Editing a three-way helical minibinder against a HEAT repeat protein

A single glutamate stands near the middle of this binding site, on a helix of the target, with two arginines of the binder reaching toward it. The target is a HEAT repeat domain-containing protein from Paenibacillaceae, and HEAT repeats are pairs of helices stacked side by side. The binder is an 81-residue minibinder. Each variant below is compared with the template, the best design so far. All structures, contacts and changes in binding described here are computed predictions, and none has been confirmed by measurement.

Target sequence: MGIDEINKNLQLHLPQNSMECLRLHARKQAENEFFLRLMHGDEIIELLSYLRENNVYKDICPFWTDDHSNYVAIYISGPLKYRVCYVDHEETDLSPAFRSIDTFIHAVEEDDTADWHDLKKDYPSTDSTIKEKQEDLQAVQALQKILDEYKEIDEEIRCQYIFSIMALTPSESLDMLLHYVDDEDMYVQERACEILGFHQYVPARDKLRTIAETGMHNGKLAAKRALEKIRAKRKEREV
Starting binder sequence: DDDDDDDDDDDDSRRVRALFMVLLLALQQLRRKFQRDFQRERRRSDDDDDDDDDDEYDRKAEYYEREYRRLYDLFEQFRRR

Modelled complex:
Amino acid sequence: MGIDEINKNLQLHLPQNSMECLRLHARKQAENEFFLRLMHGDEIIELLSYLRENNVYKDICPFWTDDHSNYVAIYISGPLKYRVCYVDHEETDLSPAFRSIDTFIHAVEEDDTADWHDLKKDYPSTDSTIKEKQEDLQAVQALQKILDEYKEIDEEIRCQYIFSIMALTPSESLDMLLHYVDDEDMYVQERACEILGFHQYVPARDKLRTIAETGMHNGKLAAKRALEKIRAKRKEREV
Amino acid sequence: DDDDDDDDDDDDSRRVRALFMVLLLALQQLRRKFQRDFQRERRRSDDDDDDDDDDEYDRKAEYYEREYRRLYDLFEQFRRR
Repeated sequence: MGIDEINKNLQLHLPQNSMECLRLHARKQAENEFFLRLMHGDEIIELLSYLRENNVYKDICPFWTDDHSNYVAIYISGPLKYRVCYVDHEETDLSPAFRSIDTFIHAVEEDDTADWHDLKKDYPSTDSTIKEKQEDLQAVQALQKILDEYKEIDEEIRCQYIFSIMALTPSESLDMLLHYVDDEDMYVQERACEILGFHQYVPARDKLRTIAETGMHNGKLAAKRALEKIRAKRKEREV
Repeated sequence: DDDDDDDDDDDDSRRVRALFMVLLLALQQLRRKFQRDFQRERRRSDDDDDDDDDDEYDRKAEYYEREYRRLYDLFEQFRRR
């Protein structure tokens, strides 16, 4: 079963540019092995049918695998539609890493031996155009609206939505994330510290210092690492 | 050359792979729920020394990570036979 049949049968309505990238990539894969292998349509359909039974994974469809029980998935519904994430058998982080199917394919075609962790990601956002930032903020606002309207949302689904909010938030809007440093969920607290450290966000220093001393276990460690990254930025400016 | 047997093997292999994915993701969700519940119980307990509790948490977390990897490795070897 080919890519065109998957797009039609699952009613994905993939953008035309993405369909062309997928067709060309499949031809390249027929001639050259990729570490992240694009799966056959029968594999995709089988995995999707089981994956959808778990509400945490309801918006994604796996398209690539490393053949070690990890997958690269496309968002096929919801506010993150057409962005790309990773399904890791050891960690739950469904936040987007690539803005589109096109940017993911470009990355793997530059190095056919690359594992997911070797790829340069689009998110967390650092070099976005004005249009890209507006699109990402629209997705962030849609996710925030869901969180506001459904107060009894499953805690893992809530966590994953917040991970996506943090990944998509552009550098000039990071104040919006500061309150997640104090979140009740240990994974949200930890990730908030990690994201603020990634951006080397100096205004977060006081909150990070507090969490480094009084936070939950993972949050304490993440806050200490974030503070080290902020200190490293100041050293670069002094040299 | 037995094409019927080959077709049955291919279907079973895809089904086993999909069920393995479901199992791993379910175990991962259970582990995350346990970690959340554990942290909530620690916050409710009257702890005298935060540093000692952090060391015990680290040891338990490392133990579960090692056991998860062992189970994963064994299951992969079994799937490959």

The central glutamate is the target's E156. In the starting design, binder residues R32 and R36 both form salt bridges with it, and R36 also pairs with the target's D185. Both arginines belong to helix 1 of the binder, which supplies most of the interface. One end of this helix lies over the target's D42, E43, L47 and Y50, its middle crosses Y57, V87 and the loop from D88 to T92, and its far end approaches M186, Y187 and M216. Helix 2 of the binder adds contacts around the target's H68, S69, H89 and E90. The site is therefore rich in acids, with aromatic and greasy patches between them.

The first variant is E76->N, on helix 2 of the binder. It ranks about level with the template, which stays as it was. E76 only brushes the target's H68 and S69, and N76 has no lasting contact there. The glutamate probably had little to lose, since it was hardly engaged.

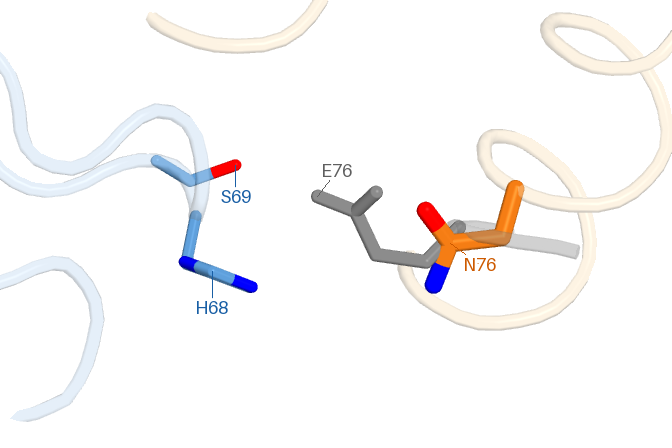
Close-up of E76->N near the target's H68 and S69, with the old side chain gray, the new one orange and the target's residues blue. Only one of the repeated predictions is pictured each time, with dashes for its possible hydrogen bonds; only those that persist from model to model count as bonds in the text.

The next variant, Q35->E, sits on helix 1 of the binder. The model sees no real difference, and the template is kept. Q35 rests against the target's M186 and Y187. E35 keeps Y187 and gains a hydrogen bond to it, but leaves M186, while the salt bridge between binder R69 and target E90 disappears. Gains and losses may simply offset each other.

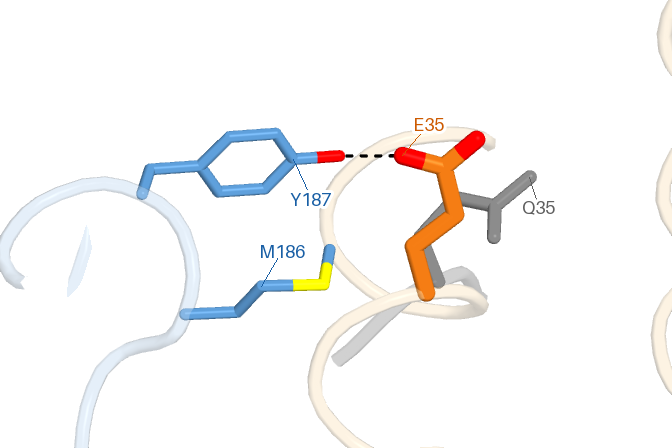
Close-up of Q35->E beside the target's M186 and Y187.

The variant R14->F/L24->I/Y57->K changes two positions on helix 1 and one on helix 2. It too is predicted to bind about as well as the template, which is unchanged. F14 trades the target's D42 for M39 and keeps E43, I24 still lies against H89, and K57 loses the contact Y57 had with H217. Elsewhere, binder R15 gains a salt bridge with target E46, while Q28 loses its contacts with T92. With three edits and mixed contacts, no single effect can be read out.

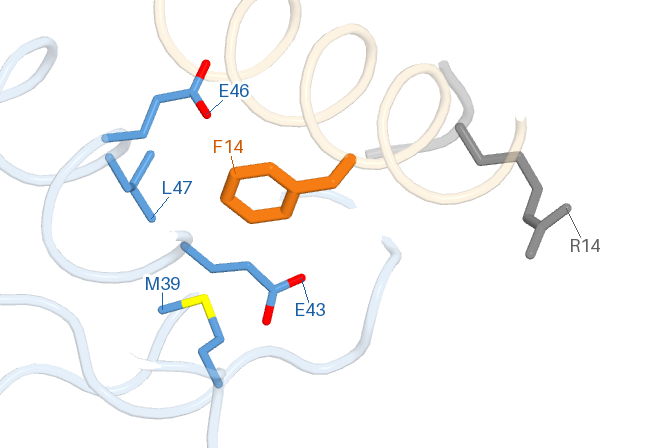
Close-up of R14->F near the target's M39, E43, E46 and L47, with the old binder laid onto the new pose.

The variant R15->K/Q29->L/R43->W edits three positions along helix 1. It is more likely to bind than the template, by the model, and becomes the new template. K15 touches the target's E46 and Y50 as lightly as R15 did. Q29 hydrogen-bonds to Y57 and T92; L29 gives up those bonds but lies against both residues and still covers E156. R43 meets only M216, whereas W43 covers D182, D183, E184 and M216, and its side chain hydrogen-bonds to the backbone of T214. The broad aromatic ring may help by covering more surface, but the three edits came together and the credit cannot be divided.

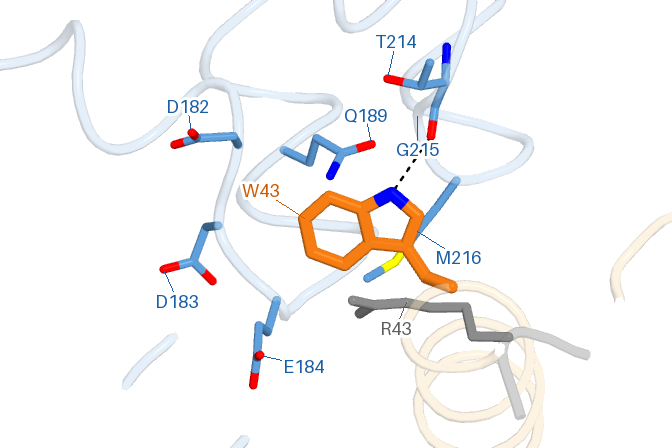
Close-up of R43->W among the target's D182, D183, E184, Q189, T214, G215 and M216.

The variant L24->W/Q39->T/F75->G changes two helix 1 positions and one on helix 2. It ranks lower, so the template stands. W24 shifts from the target's H89 to S69. T39 keeps M186 and M216 but loses the side-chain hydrogen bond to the backbone of H217. G75 abandons H68 and S69, which F75 had covered. Glycine has no side chain to fill that space, a likely part of the loss, though the variant does not separate the three edits.

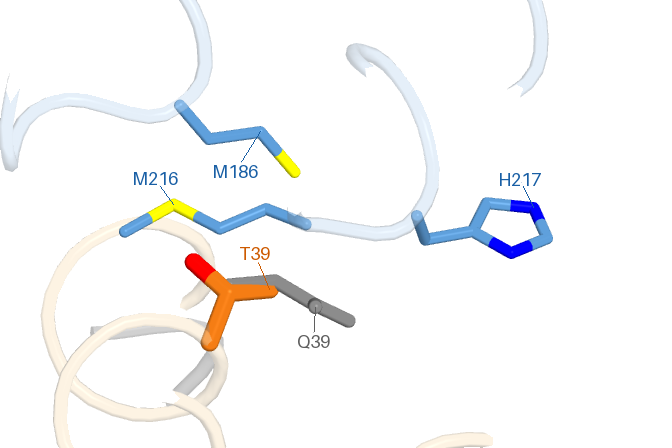
Close-up of Q39->T near the target's M186, M216 and H217.

The variant L25->F/L29->Q/R36->Y falls entirely on helix 1. By the model it is far less likely to bind, and the template is retained. In the template, L25 lies against the target's Y57 and V87, L29 against Y57, T92 and E156, and R36 forms salt bridges with E156 and D185. The model no longer places this variant with confidence, so its new contacts cannot be read. One plausible reason is that tyrosine carries no positive charge to answer those two acids.

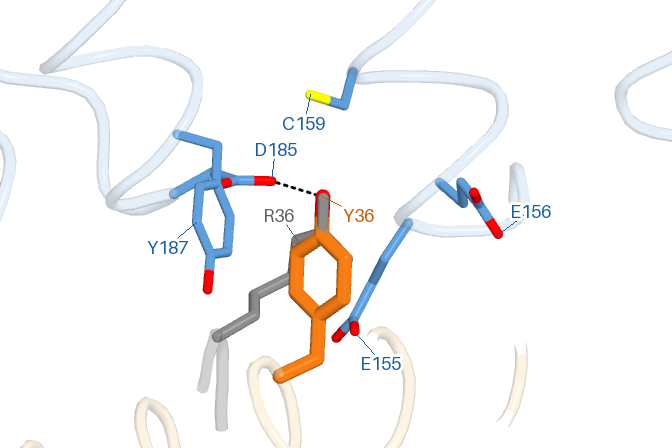
Close-up of R36->Y near the target's E155, E156, C159, D185 and Y187.

The variant L29->Q/R36->Y/Q39->V keeps two of those edits and swaps the third. It also ranks far lower, and the template does not change. Again the model settles on no reliable placement. V39 could not form the hydrogen bond that Q39's side chain makes to the backbone of the target's H217. The pair shared with the previous variant, L29->Q and R36->Y, is the natural suspect. The starting design carried Q29 beside R36 and was still placed against the target, which shifts suspicion toward R36->Y without proving it.

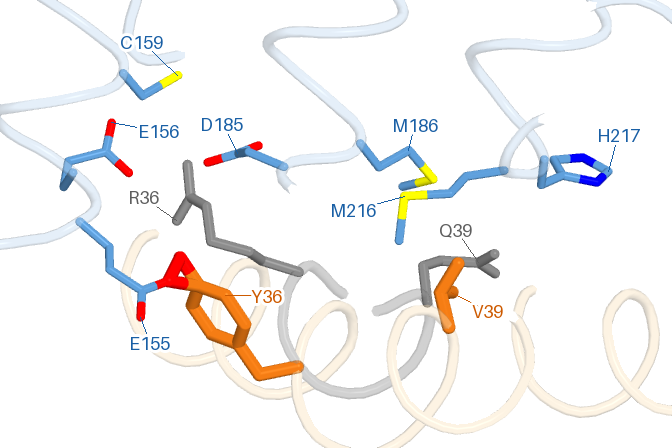
Close-up of R36->Y and Q39->V near the target's E155, E156, C159, D185, M186, M216 and H217.

The variant R14->I is a single edit near the start of helix 1. It ranks higher and becomes the new template. R14 lies against the target's D42 and E43 without forming a salt bridge, and I14 keeps both contacts and adds E46. Binder K15 now rests on E46 as well, and R40 gains a hydrogen bond to the backbone of E184, while Y68 loses two hydrogen bonds to the target's backbone. Perhaps a compact greasy side chain sits more snugly here than a long charged one that was not paired.

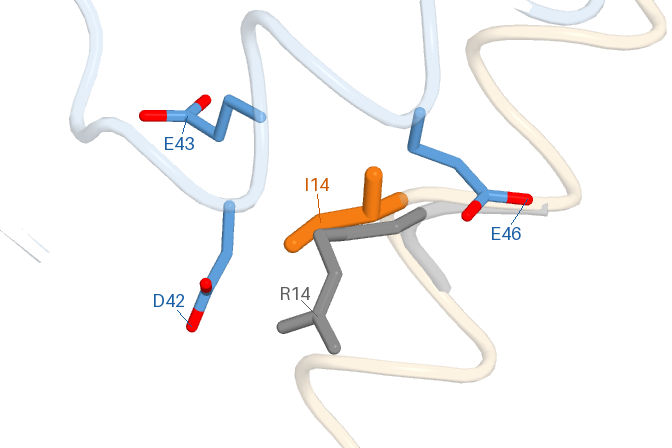
Close-up of R14->I beside the target's D42, E43 and E46.

The variant Q39->E alters one residue toward the far end of helix 1. Its predicted binding is about the same, and the template stays. E39 still covers the target's M186 and M216 but loses the hydrogen bond to the backbone of H217, and R40 loses its own to the backbone of E184. The contact with the two methionines may matter more here than either bond.

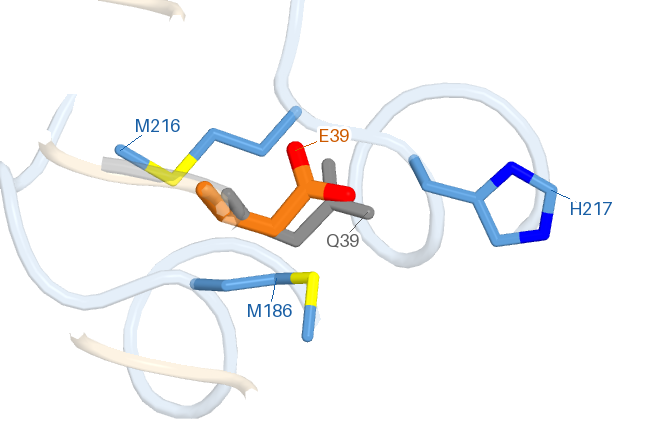
Close-up of Q39->E near the target's M186, M216 and H217.

The variant Q39->E/R44->K/E67->D joins that edit to two others. It is less likely to bind, by the model, and is not carried forward. E39 this time does hydrogen-bond to the backbone of H217. Position 67, on helix 2, has no lasting contact with the target before or after. R44 forms a salt bridge with target E184 that K44 does not. Since Q39->E alone made no difference, the lost charge pair is a reasonable suspect, though R44->K was never tried by itself.

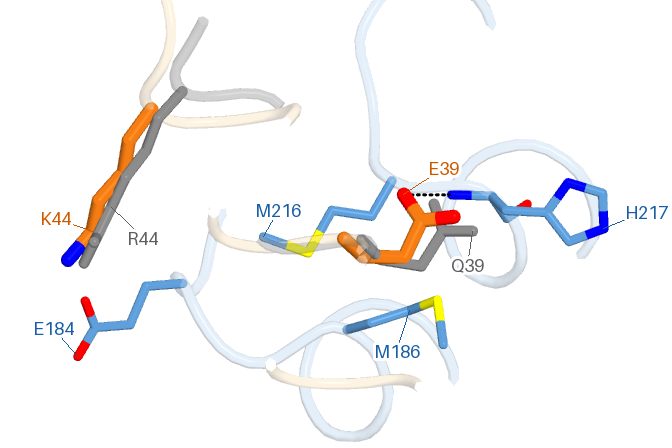
Close-up of Q39->E and R44->K near the target's E184, M186, M216 and H217.

The variant D1->G/D10->R/M21->A touches the binder's acidic leader and the greasy face of helix 1. It comes out level with the template, which remains in place. G1, like D1, is away from the target. R10 gains a salt bridge with target D42, while A21 keeps Y71 but loses L47 and L51. The new charge pair may compensate for the smaller side chain.

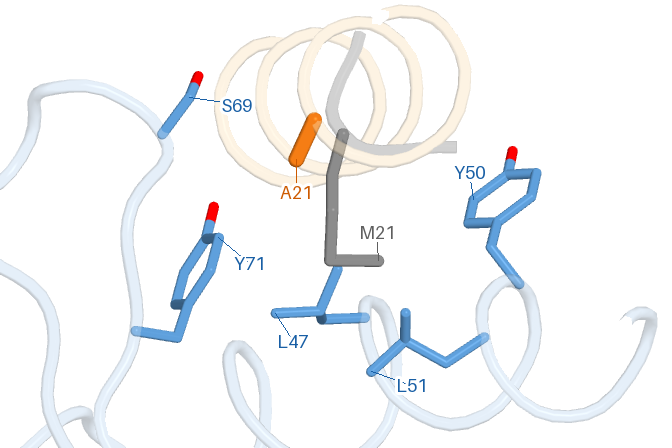
Close-up of M21->A near the target's L47, Y50, L51, S69 and Y71.

The variant L24->V trims one side chain in the middle of helix 1. It ranks lower, and the template is kept. V24 still lies against the target's H89, but binder L29 loses Y57, and F75 loses H68 and S69. Valine is smaller than leucine, so it may support the neighboring contacts less well.

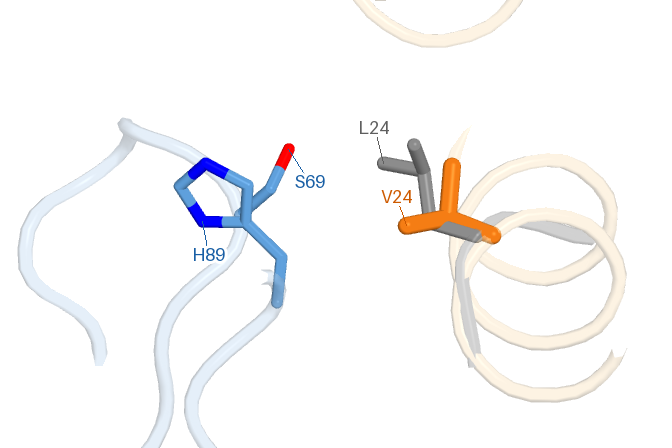
Close-up of L24->V near the target's S69 and H89.

The variant L19->I exchanges one greasy residue for another on helix 1. The prediction hardly moves, and the template is unchanged. L19 only grazes the target's Y50, while I19 rests against it more firmly. The two side chains are alike in size and polarity, which fits the result.

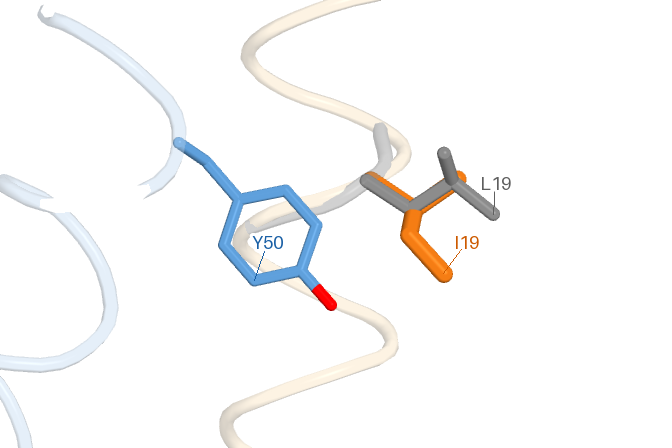
Close-up of L19->I beside the target's Y50.

The variant K33->A removes a charge from helix 1. It ranks on a par with the template, which stays. K33 forms a salt bridge with the target's E155, and A33 touches nothing. Binder R40 also pairs with E155, so the lysine may be partly redundant.

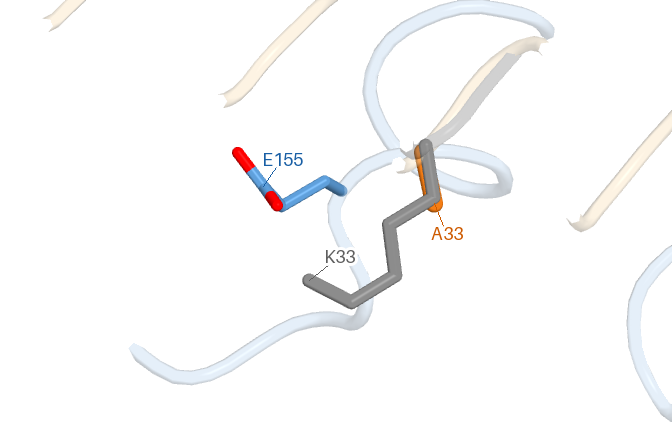
Close-up of K33->A near the target's E155.

The variant A18->S/F75->W/E76->S changes one position on helix 1 and two on helix 2. It is less likely to bind, by the model, and the template holds. S18 keeps the target's L47 and Y50 and adds E46. W75 merely skims S69, whereas F75 covers H68 and S69, and S76 loses the hydrogen bond that E76 makes to H68. The bulkier ring apparently fits this spot less well, but the edits are not separated.

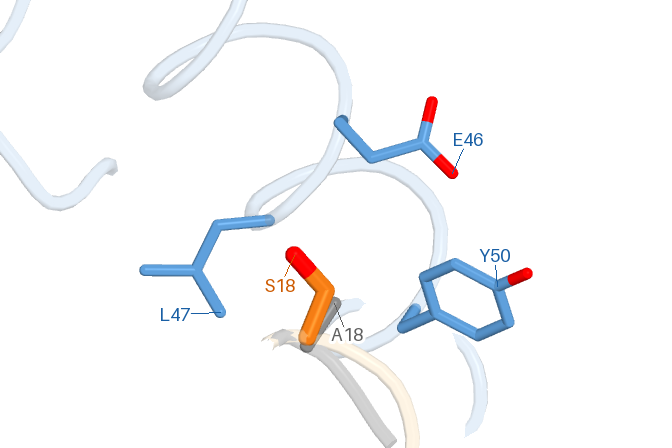
Close-up of A18->S near the target's E46, L47 and Y50.

The overall best design is therefore the template set by R14->I, which also carries R15->K, Q29->L and R43->W. It is predicted to be far more likely to bind than the starting design, and its modelled interface is confident.

Final binder sequence: DDDDDDDDDDDDSIKVRALFMVLLLALQLLRRKFQRDFQRERWRSDDDDDDDDDDEYDRKAEYYEREYRRLYDLFEQFRRR

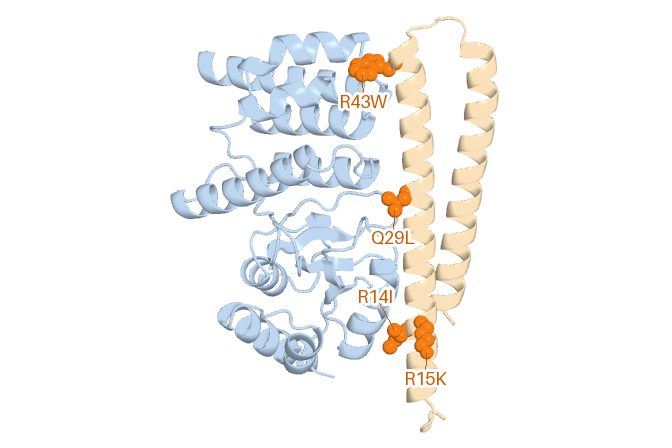
The whole final complex, with the target pale blue, the binder pale orange and the side chains that differ from the start shown as orange spheres.

What the predictions favor is a helix that alternates greasy and positive side chains to match this target. Near the target's D42, E43 and E46, position 14 favors isoleucine over arginine, the clearest single gain. Against H89, position 24 favors leucine; valine is predicted to be worse, while isoleucine was tolerated in company. At position 29, leucine suits Y57 and T92, and at position 43 tryptophan suits the stretch around D182 to E184 and M216, though both arrived together with R15->K. Arginine at 36 answers E156 and D185, and replacing it with tyrosine is best avoided, although that edit was always paired with L29->Q. Keeping arginine at 44 for E184 and phenylalanine at 75 for H68 and S69 is also prudent, on less certain evidence. Positions 19, 33 and 39 leave more freedom: isoleucine, alanine and glutamate, respectively, made little predicted difference when tried alone.